# Substitutions in a nanobody against molybdopterin synthase

A tryptophan on a strand, bordered by loops and helices, marks this site on the catalytic subunit of molybdopterin synthase from Alphaproteobacteria.

Target sequence: MLRRLEGDGDVGALASFIGLCRSENGRLAALELEHYPGMAERQIEAICQKALERFGAGRIVVRHRYGLMRPGETIVLVAATSSHRRAAFQSVDFIMDFLKTDAPFWKREHPADGTPGPWVEARAGDDADRARWQDKGMNS

Starting nanobody: QLQLVESGGGLVQAGGSLRLSCTASGSIGFAGWFRQGPGKEREFVAVINRIGGFTYYVDSVKGRFTISRDNAKNTLYLQMNSLKSEDTAVYYCAAKSTGNGGAQYWGKGTRVTVSS

Predicted structure:
């Protein structure tokens, strides 16, 4: 992925961001992202094109996963190349701002007491208590 | 905290129309409508991007429902035409905040009942 970006010869900078699914101290068994077929791809292509035009980046790669993800798994990769570092960083930052607010993904959490996590055996739990904890931790 | 308040629900005859509104207490990004019918899980209805250029609908409402927004009023709309009894549900507004890392918020819902 990143190696394909490095081969251009006139690239002076490569910037990247990798977003990971967090465990929240074992509270979270999984994160689920709902997507809308075709919509995300079109909007991501459009914002990447805007970044190329606005900042003069050389190449941009966005990989965004959907569906069920466990703690430690990669959710998103954004990478950009440019002749100088500022344009590369600006492109990544610009695209990440879009992904956080405008990209067409809804997030829902699967708490450990409601489903088994990747490190935890299946168990019966109290969903109401875990749901309250989810609300408190959603803004990180 | 972003607050979302739905309005416009009610009782309507099959074939009729209804317009739902969702007023947000602040600026919203990606937004949409969901619904939950009696004894069913929540389902996606329609979504719209922040500037209004991209929309997407569940197949069962395509051509009958129209999602729109007025960003000056922080308001999201769902125009529902040619209503069917299977559209009976509680309709929920959902939106991402523009200023809080994209945190997502949900309204309490508005009830739509379509009589045959």
């Amino acid at each position: 992925m990143l190696r394909r970006l490095e081969g251009d010869g006139d690239v002076g900078a490569l910037a990247s961001f990798i977003g990971l699914c967090r465990s929240e101290n074992g509270r979270l068994a999984a994160l689920e992202l709902e997507h809308y077929p075709g919509m995300a791809e079109r909007q991501i292509e459009a914002i990447c094109q805007k970044a190329l035009e606005r900042f003069g980046a050389g190449r941009i790669v966005v990989r965004h996963r959907y569906g069920l993800m466990r703690p430690g798994e990669t959710i998103v990769l954004v990478a950009a190349t440019s002749s100088h570092r500022r344009a590369a960083f600006q492109s990544v930052d610009f695209i990440m701002d879009f992904l956080k607010t405008d990209a067409p993904f809804w997030k829902r959490e699967h708490p450990a007491d409601g489903t088994p996590g990747p490190w935890v055996e299946a168990r019966a739990g109290d969903d109401a208590d875990r749901a309250r904890w989810q609300d408190k931790g959603m803004n990180s | 905290q972003l607050q979302l308040v739905e309005s416009g629900g009610g009782l309507v005859q099959a074939g009729g129309s209804l317009r739902l509104s969702c007023t947000a207490s602040g600026s919203i990004g990606f937004a949409g409508w969901f619904r939950q019918g009696p004894g069913k899980e929540r389902e996606f209805v329609a979504v719209i991007n922040r500037i209004g250029g991209f929309t997407y609908y569940v197949d069962s409402v395509k051509g009958r429902f129209t999602i729109s927004r007025d960003n000056a009023k922080n308001t999201l709309y769902l125009q529902m035409n040619s209503l069917k009894s299977e559209d009976t549900a509680v309709y929920y507004c959902a939106a991402k905040s523009t200023g809080n890392g994209g945190a997502q918020y949900w309204g309490k819902g508005t009830r739509v009942t379509v009589s045959s």

Every structure here is computed, and every verdict on binding comes from a prediction about the interface rather than a measurement. Numbering is sequential along each chain, without an antibody scheme.

That tryptophan, target W106, initially touches binder F30, F34, A94 and Q104. Binder F30, R50 and K96 meet the target loop and helix end just before it, while binder F44, V47 and Y56 gather around target Y36. Each design is compared with its parent sequence, the best design so far.

Design 1. T55→M, at the end of CDR2, is predicted to be neutral. Threonine only grazes target M39, and methionine finds no lasting contact. Binder R50 loses its salt bridge to target D102 at no apparent net cost, and the parent sequence stays.

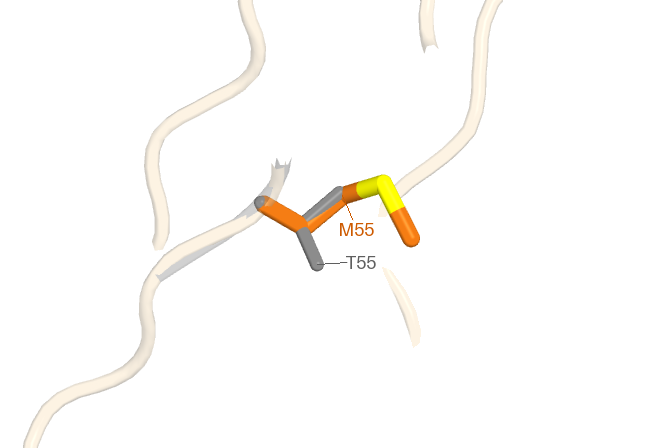
T55→M has no target residue near enough to draw; close-ups show old side chains in gray, new ones in orange and target residues in blue. Only one of the repeated predictions is pictured each time, with dashes for its possible hydrogen bonds; the text follows the consensus of the predictions, so the two can differ.

Design 2. F30→E, in CDR1, is predicted to be strongly deleterious. Phenylalanine lies against target Y36, M39, D102, P104 and W106, whereas the variant has no reliable pose. A carboxylate probably suits neither the hydrophobic neighbors nor the acidic one.

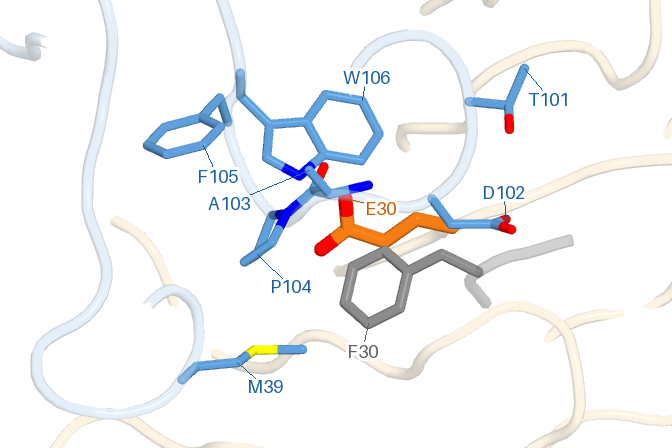
F30→E is shown with target M39 and T101 through W106.

Design 3. The CDR2 substitution R50→Q is predicted to be beneficial and enters the parent sequence. The salt bridge to target D102 gives way to hydrogen bonds from the backbones of binder Q50 and F30. This aspartate may be better served by backbone groups than by a long, flexible arginine.

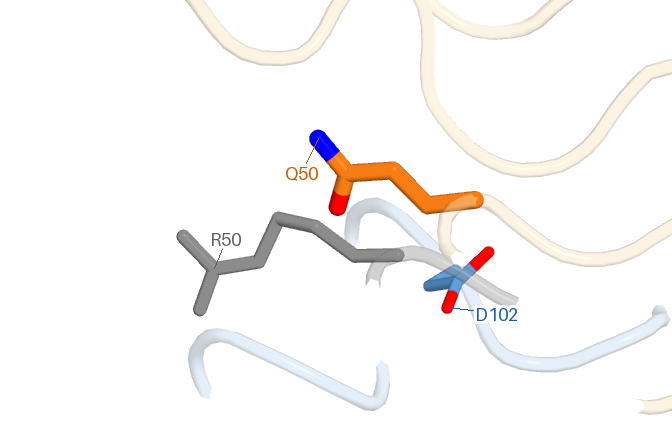
R50→Q appears beside target D102.

Design 4. F30→V is predicted to be harmful. Valine keeps the backbone hydrogen bonds to target T101 and D102 but no longer reaches Y36, M39, A103 or W106. Hydrophobic character alone seems insufficient without the reach of the ring.

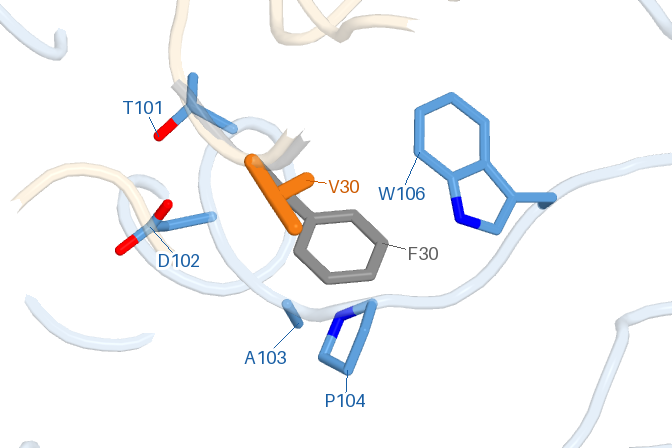
F30→V is overlaid near target D102, P104 and W106.

Design 5. With F30→Y, the predicted effect is severely deleterious. No dependable pose emerges to compare with the phenylalanine contacts. Tyrosine adds only a hydroxyl, so the pocket may lack either room or a polar partner for it.

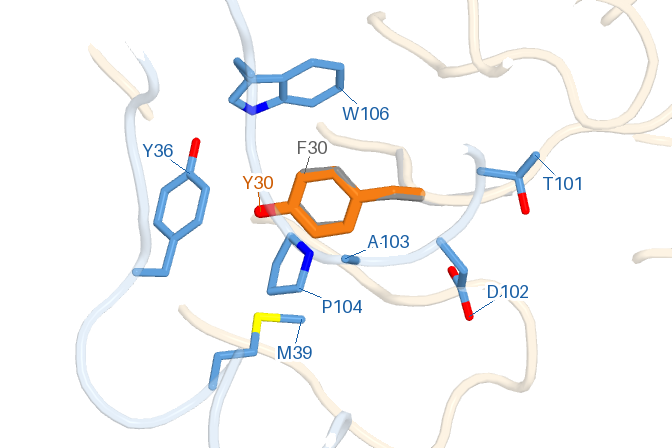
F30→Y is laid onto the parent's pose, among target Y36, M39, P104 and W106.

Design 6. G102→L, in CDR3, is predicted to be harmful. Glycine skims target K100 and T101, and leucine only skims K100 and K107. Meanwhile, binder K96 loses its packing against target T101, and binder Q104 against target K107, suggesting that the added bulk disturbs the loop.

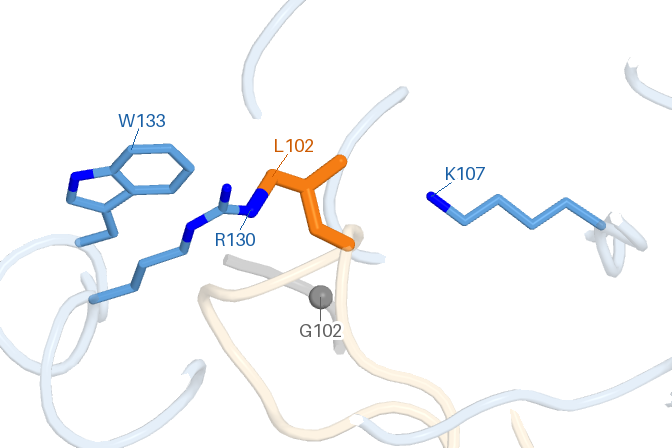
G102→L is overlaid near target K107, R130 and W133.

Design 7. Together, G52→L and F54→D in CDR2 are predicted to be helpful, and both carry forward. Leucine rests on the helical target residues Q43 and A46, where glycine had no stable contact. Aspartate trades the ring's packing on target M39, R42, Q43 and A46 for a salt bridge to R42 and a hydrogen bond to Q43. Binder N49 and the I51 backbone also gain contact with target D102. The pair seems to match the helix's mixed polar and nonpolar face, but neither substitution can be credited alone.

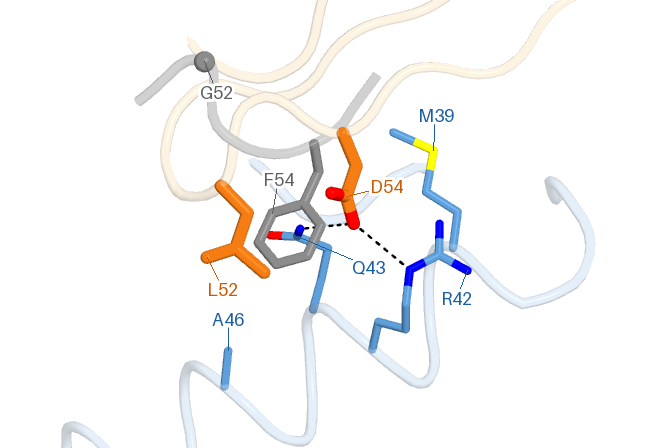
G52→L and F54→D are shown with target M39, R42, Q43 and A46.

Design 8. N49→T, also in CDR2, is predicted to be beneficial and joins the parent sequence. Both side chains touch and hydrogen-bond to target Q43. The pose shifts, position 49 leaves target D102, and binder F30 leaves target A103. Branched threonine might steady the loop, but the contacts do not explain the gain.

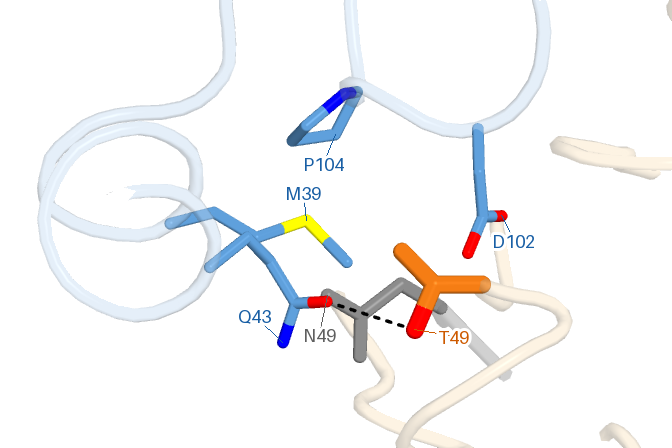
N49→T appears with target M39, Q43, D102 and P104.

Design 9. The prediction for G99→A, in CDR3, is neutral. Neither residue holds a contact with the target. A shifted pose brings binder F30 against target A103 and binder W106 against target W119 and E121, without evident benefit, so glycine stays.

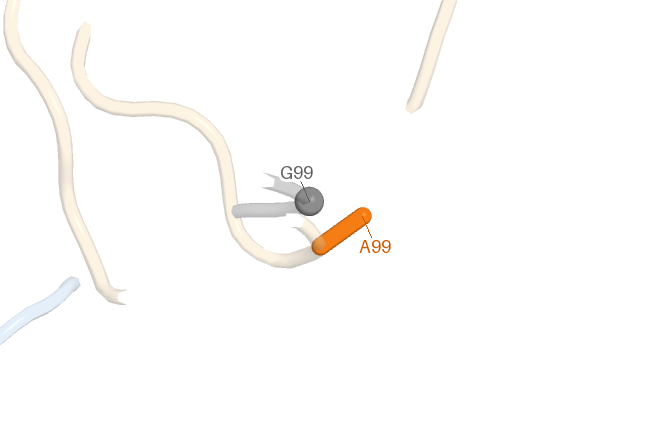
G99→A is shown with no target residue in drawing range.

Design 10. K96→E, early in CDR3, is predicted to be very harmful. Lysine hydrogen-bonds to the backbone of target A103 and F105. Glutamate still touches target T101 but bonds to the D102 backbone instead, in an altered pose. Lysine probably donates to backbone carbonyls, which a carboxylate cannot do.

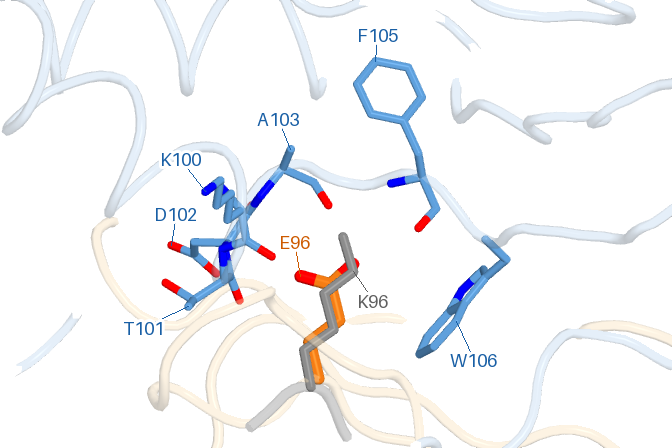
K96→E is shown with target T101, D102, A103 and F105.

Design 11. Combining G32→R, just after CDR1, with I51→L in CDR2 is predicted to be deleterious. Glycine merely brushes target W106, while arginine hydrogen-bonds to Y36. Leucine keeps the backbone bond to target D102 and adds packing on A46, K50 and F98. However, the pose moves, costing binder Y56 its packing on target M39 and binder Q104 its packing on target K107. These losses may outweigh the gains, though the two substitutions cannot be judged separately.

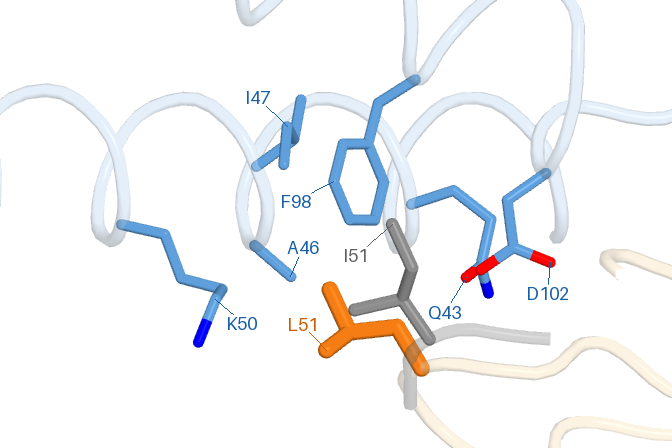
I51→L appears with target A46, K50, F98 and D102.

Design 12. A31→W, in CDR1, is predicted to be harmful. Like alanine, the large indole hardly meets target W106. The pose shifts and some contacts form elsewhere, but the backbone of binder F30 loses its hydrogen bond to target D102, a plausible source of the penalty.

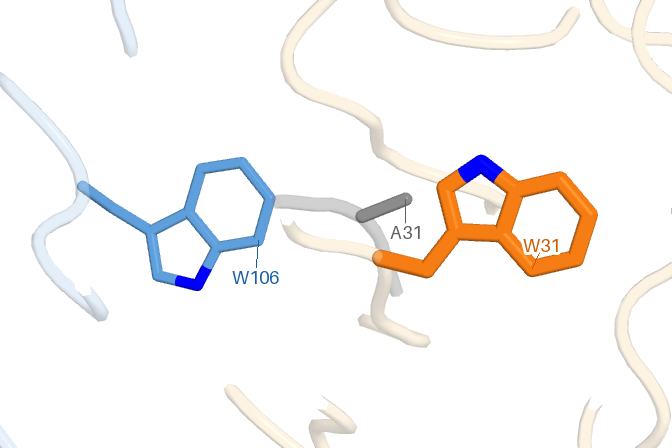
A31→W is drawn beside target W106.

Design 13. For F30→K, the prediction is strongly deleterious. The parent's ring sits among target Y36, D102, P104, F105 and W106, while the variant cannot be placed with confidence. Since glutamate fares similarly, this pocket appears to reject either charge.

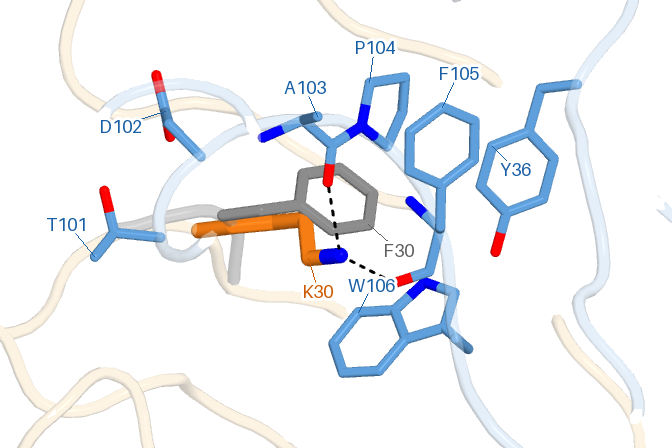
F30→K is shown with target Y36 and T101 through W106.

Design 14. Y105→I, at the end of CDR3, is predicted to be harmless, though it is not carried forward. Packing against target A122 is replaced by a glancing touch on E121. The tyrosine's contact therefore seems to contribute little.

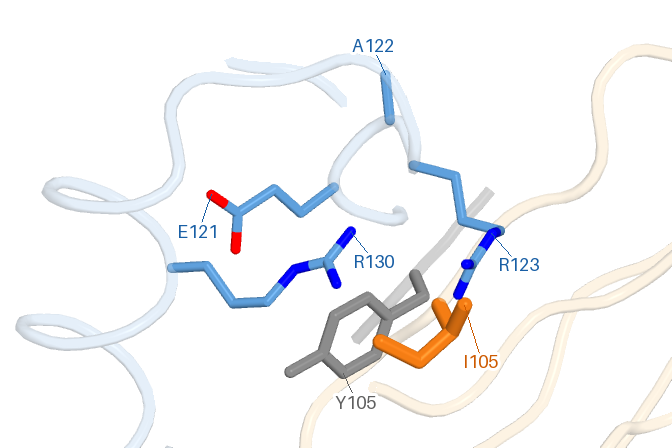
Y105→I appears with target E121, A122, R123 and R130.

Design 15. The framework substitution V47→M is predicted to be deleterious. Both residues lie against target Y36 and M39, but the pose changes and binder F30 loses contact with target Y36. The longer chain may crowd a cluster that compact valine already fills.

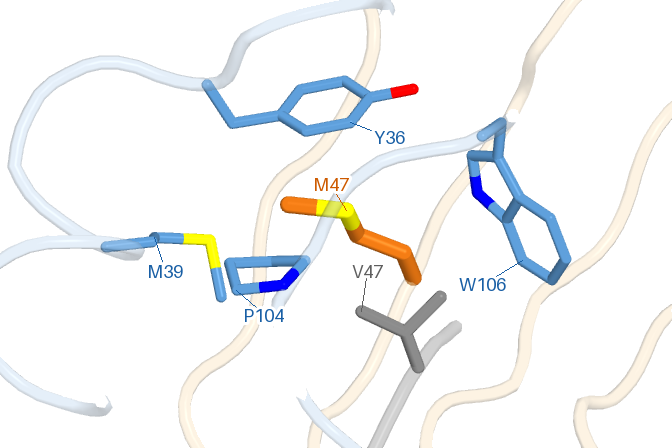
V47→M is shown with target Y36, M39, P104 and W106.

Design 16. Q104→L, in CDR3, is predicted to be very harmful. Leucine retains packing on target W106 and V120 but not K107, and the hydrogen bonds to the backbones of target K107 and A122 disappear as the pose shifts. The glutamine amide probably positions this stretch in a way that a similarly sized hydrocarbon cannot.

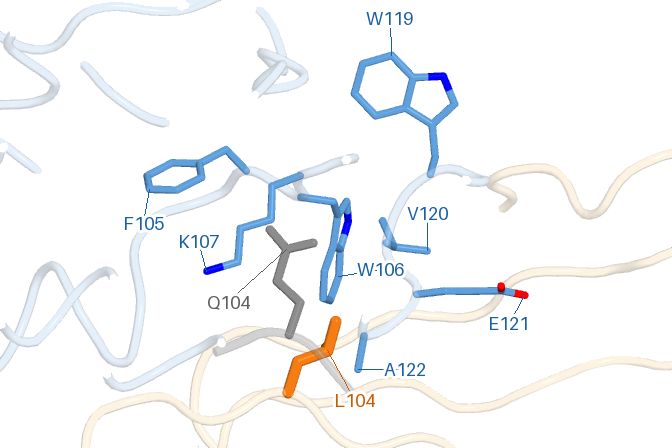
Q104→L appears with target W106, K107, V120 and A122.

Design 17. A neutral result is predicted for I51→K, leaving the parent sequence unchanged. Both residues bond to target D102 through their backbone, which may explain why such different side chains perform alike.

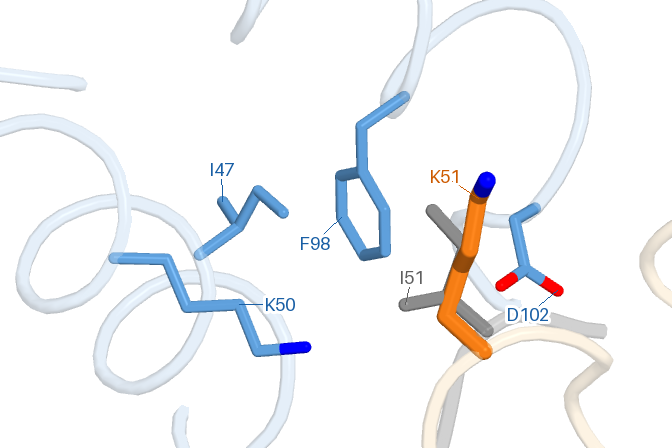
I51→K is drawn with target I47, K50, F98 and D102.

Design 18. F30→W is predicted to be strongly deleterious. Tryptophan keeps the backbone bonds and adds a hydrogen bond to the backbone of target A103, but loses target Y36 and F105. In the shifted pose, binder V47, L52 and Y56 also lose target Y36, Q43 and P37, respectively. The larger ring seems to fit only by displacing the surrounding interface.

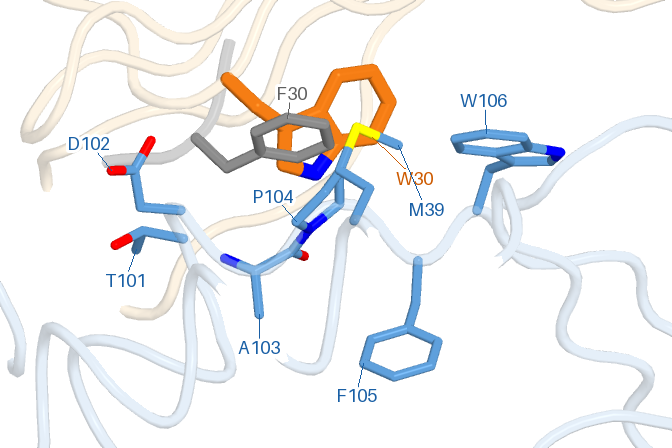
F30→W is shown with target M39 and T101 through W106.

Design 8 is the best overall, carrying N49→T, R50→Q, G52→L and F54→D. It is predicted to bind far better than the starting nanobody, with moderate confidence in the modelled interface.

Final sequence: QLQLVESGGGLVQAGGSLRLSCTASGSIGFAGWFRQGPGKEREFVAVITQILGDTYYVDSVKGRFTISRDNAKNTLYLQMNSLKSEDTAVYYCAAKSTGNGGAQYWGKGTRVTVSS

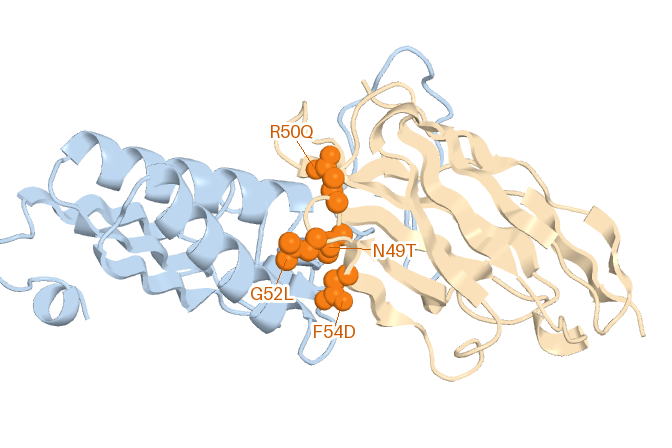
The final complex shows the target in pale blue and the binder in pale orange, with substituted side chains as orange spheres.

Above all, the predictions favor phenylalanine at binder position 30, set among target Y36, P104 and W106. The smaller, larger, hydroxylated and charged replacements all fare worse. They also favor binder K96 and Q104, whose side chains can donate hydrogen bonds to the target backbone, and a compact V47 beside target Y36 and M39.

In CDR2, the favored arrangement offers backbone hydrogen bonds to target D102, with glutamine preferred to arginine at binder position 50. Binder T49 meets target Q43, and the L52 and D54 pair supplies nonpolar packing and a negative charge to the helix bearing target R42. Binder positions 51, 55, 99 and 105 each tolerate a substitution without predicted gain. The predictions argue against bulk at binder positions 31 and 102, an acid at 96, a nonpolar replacement at 104, and new contacts that come at the expense of those around F30.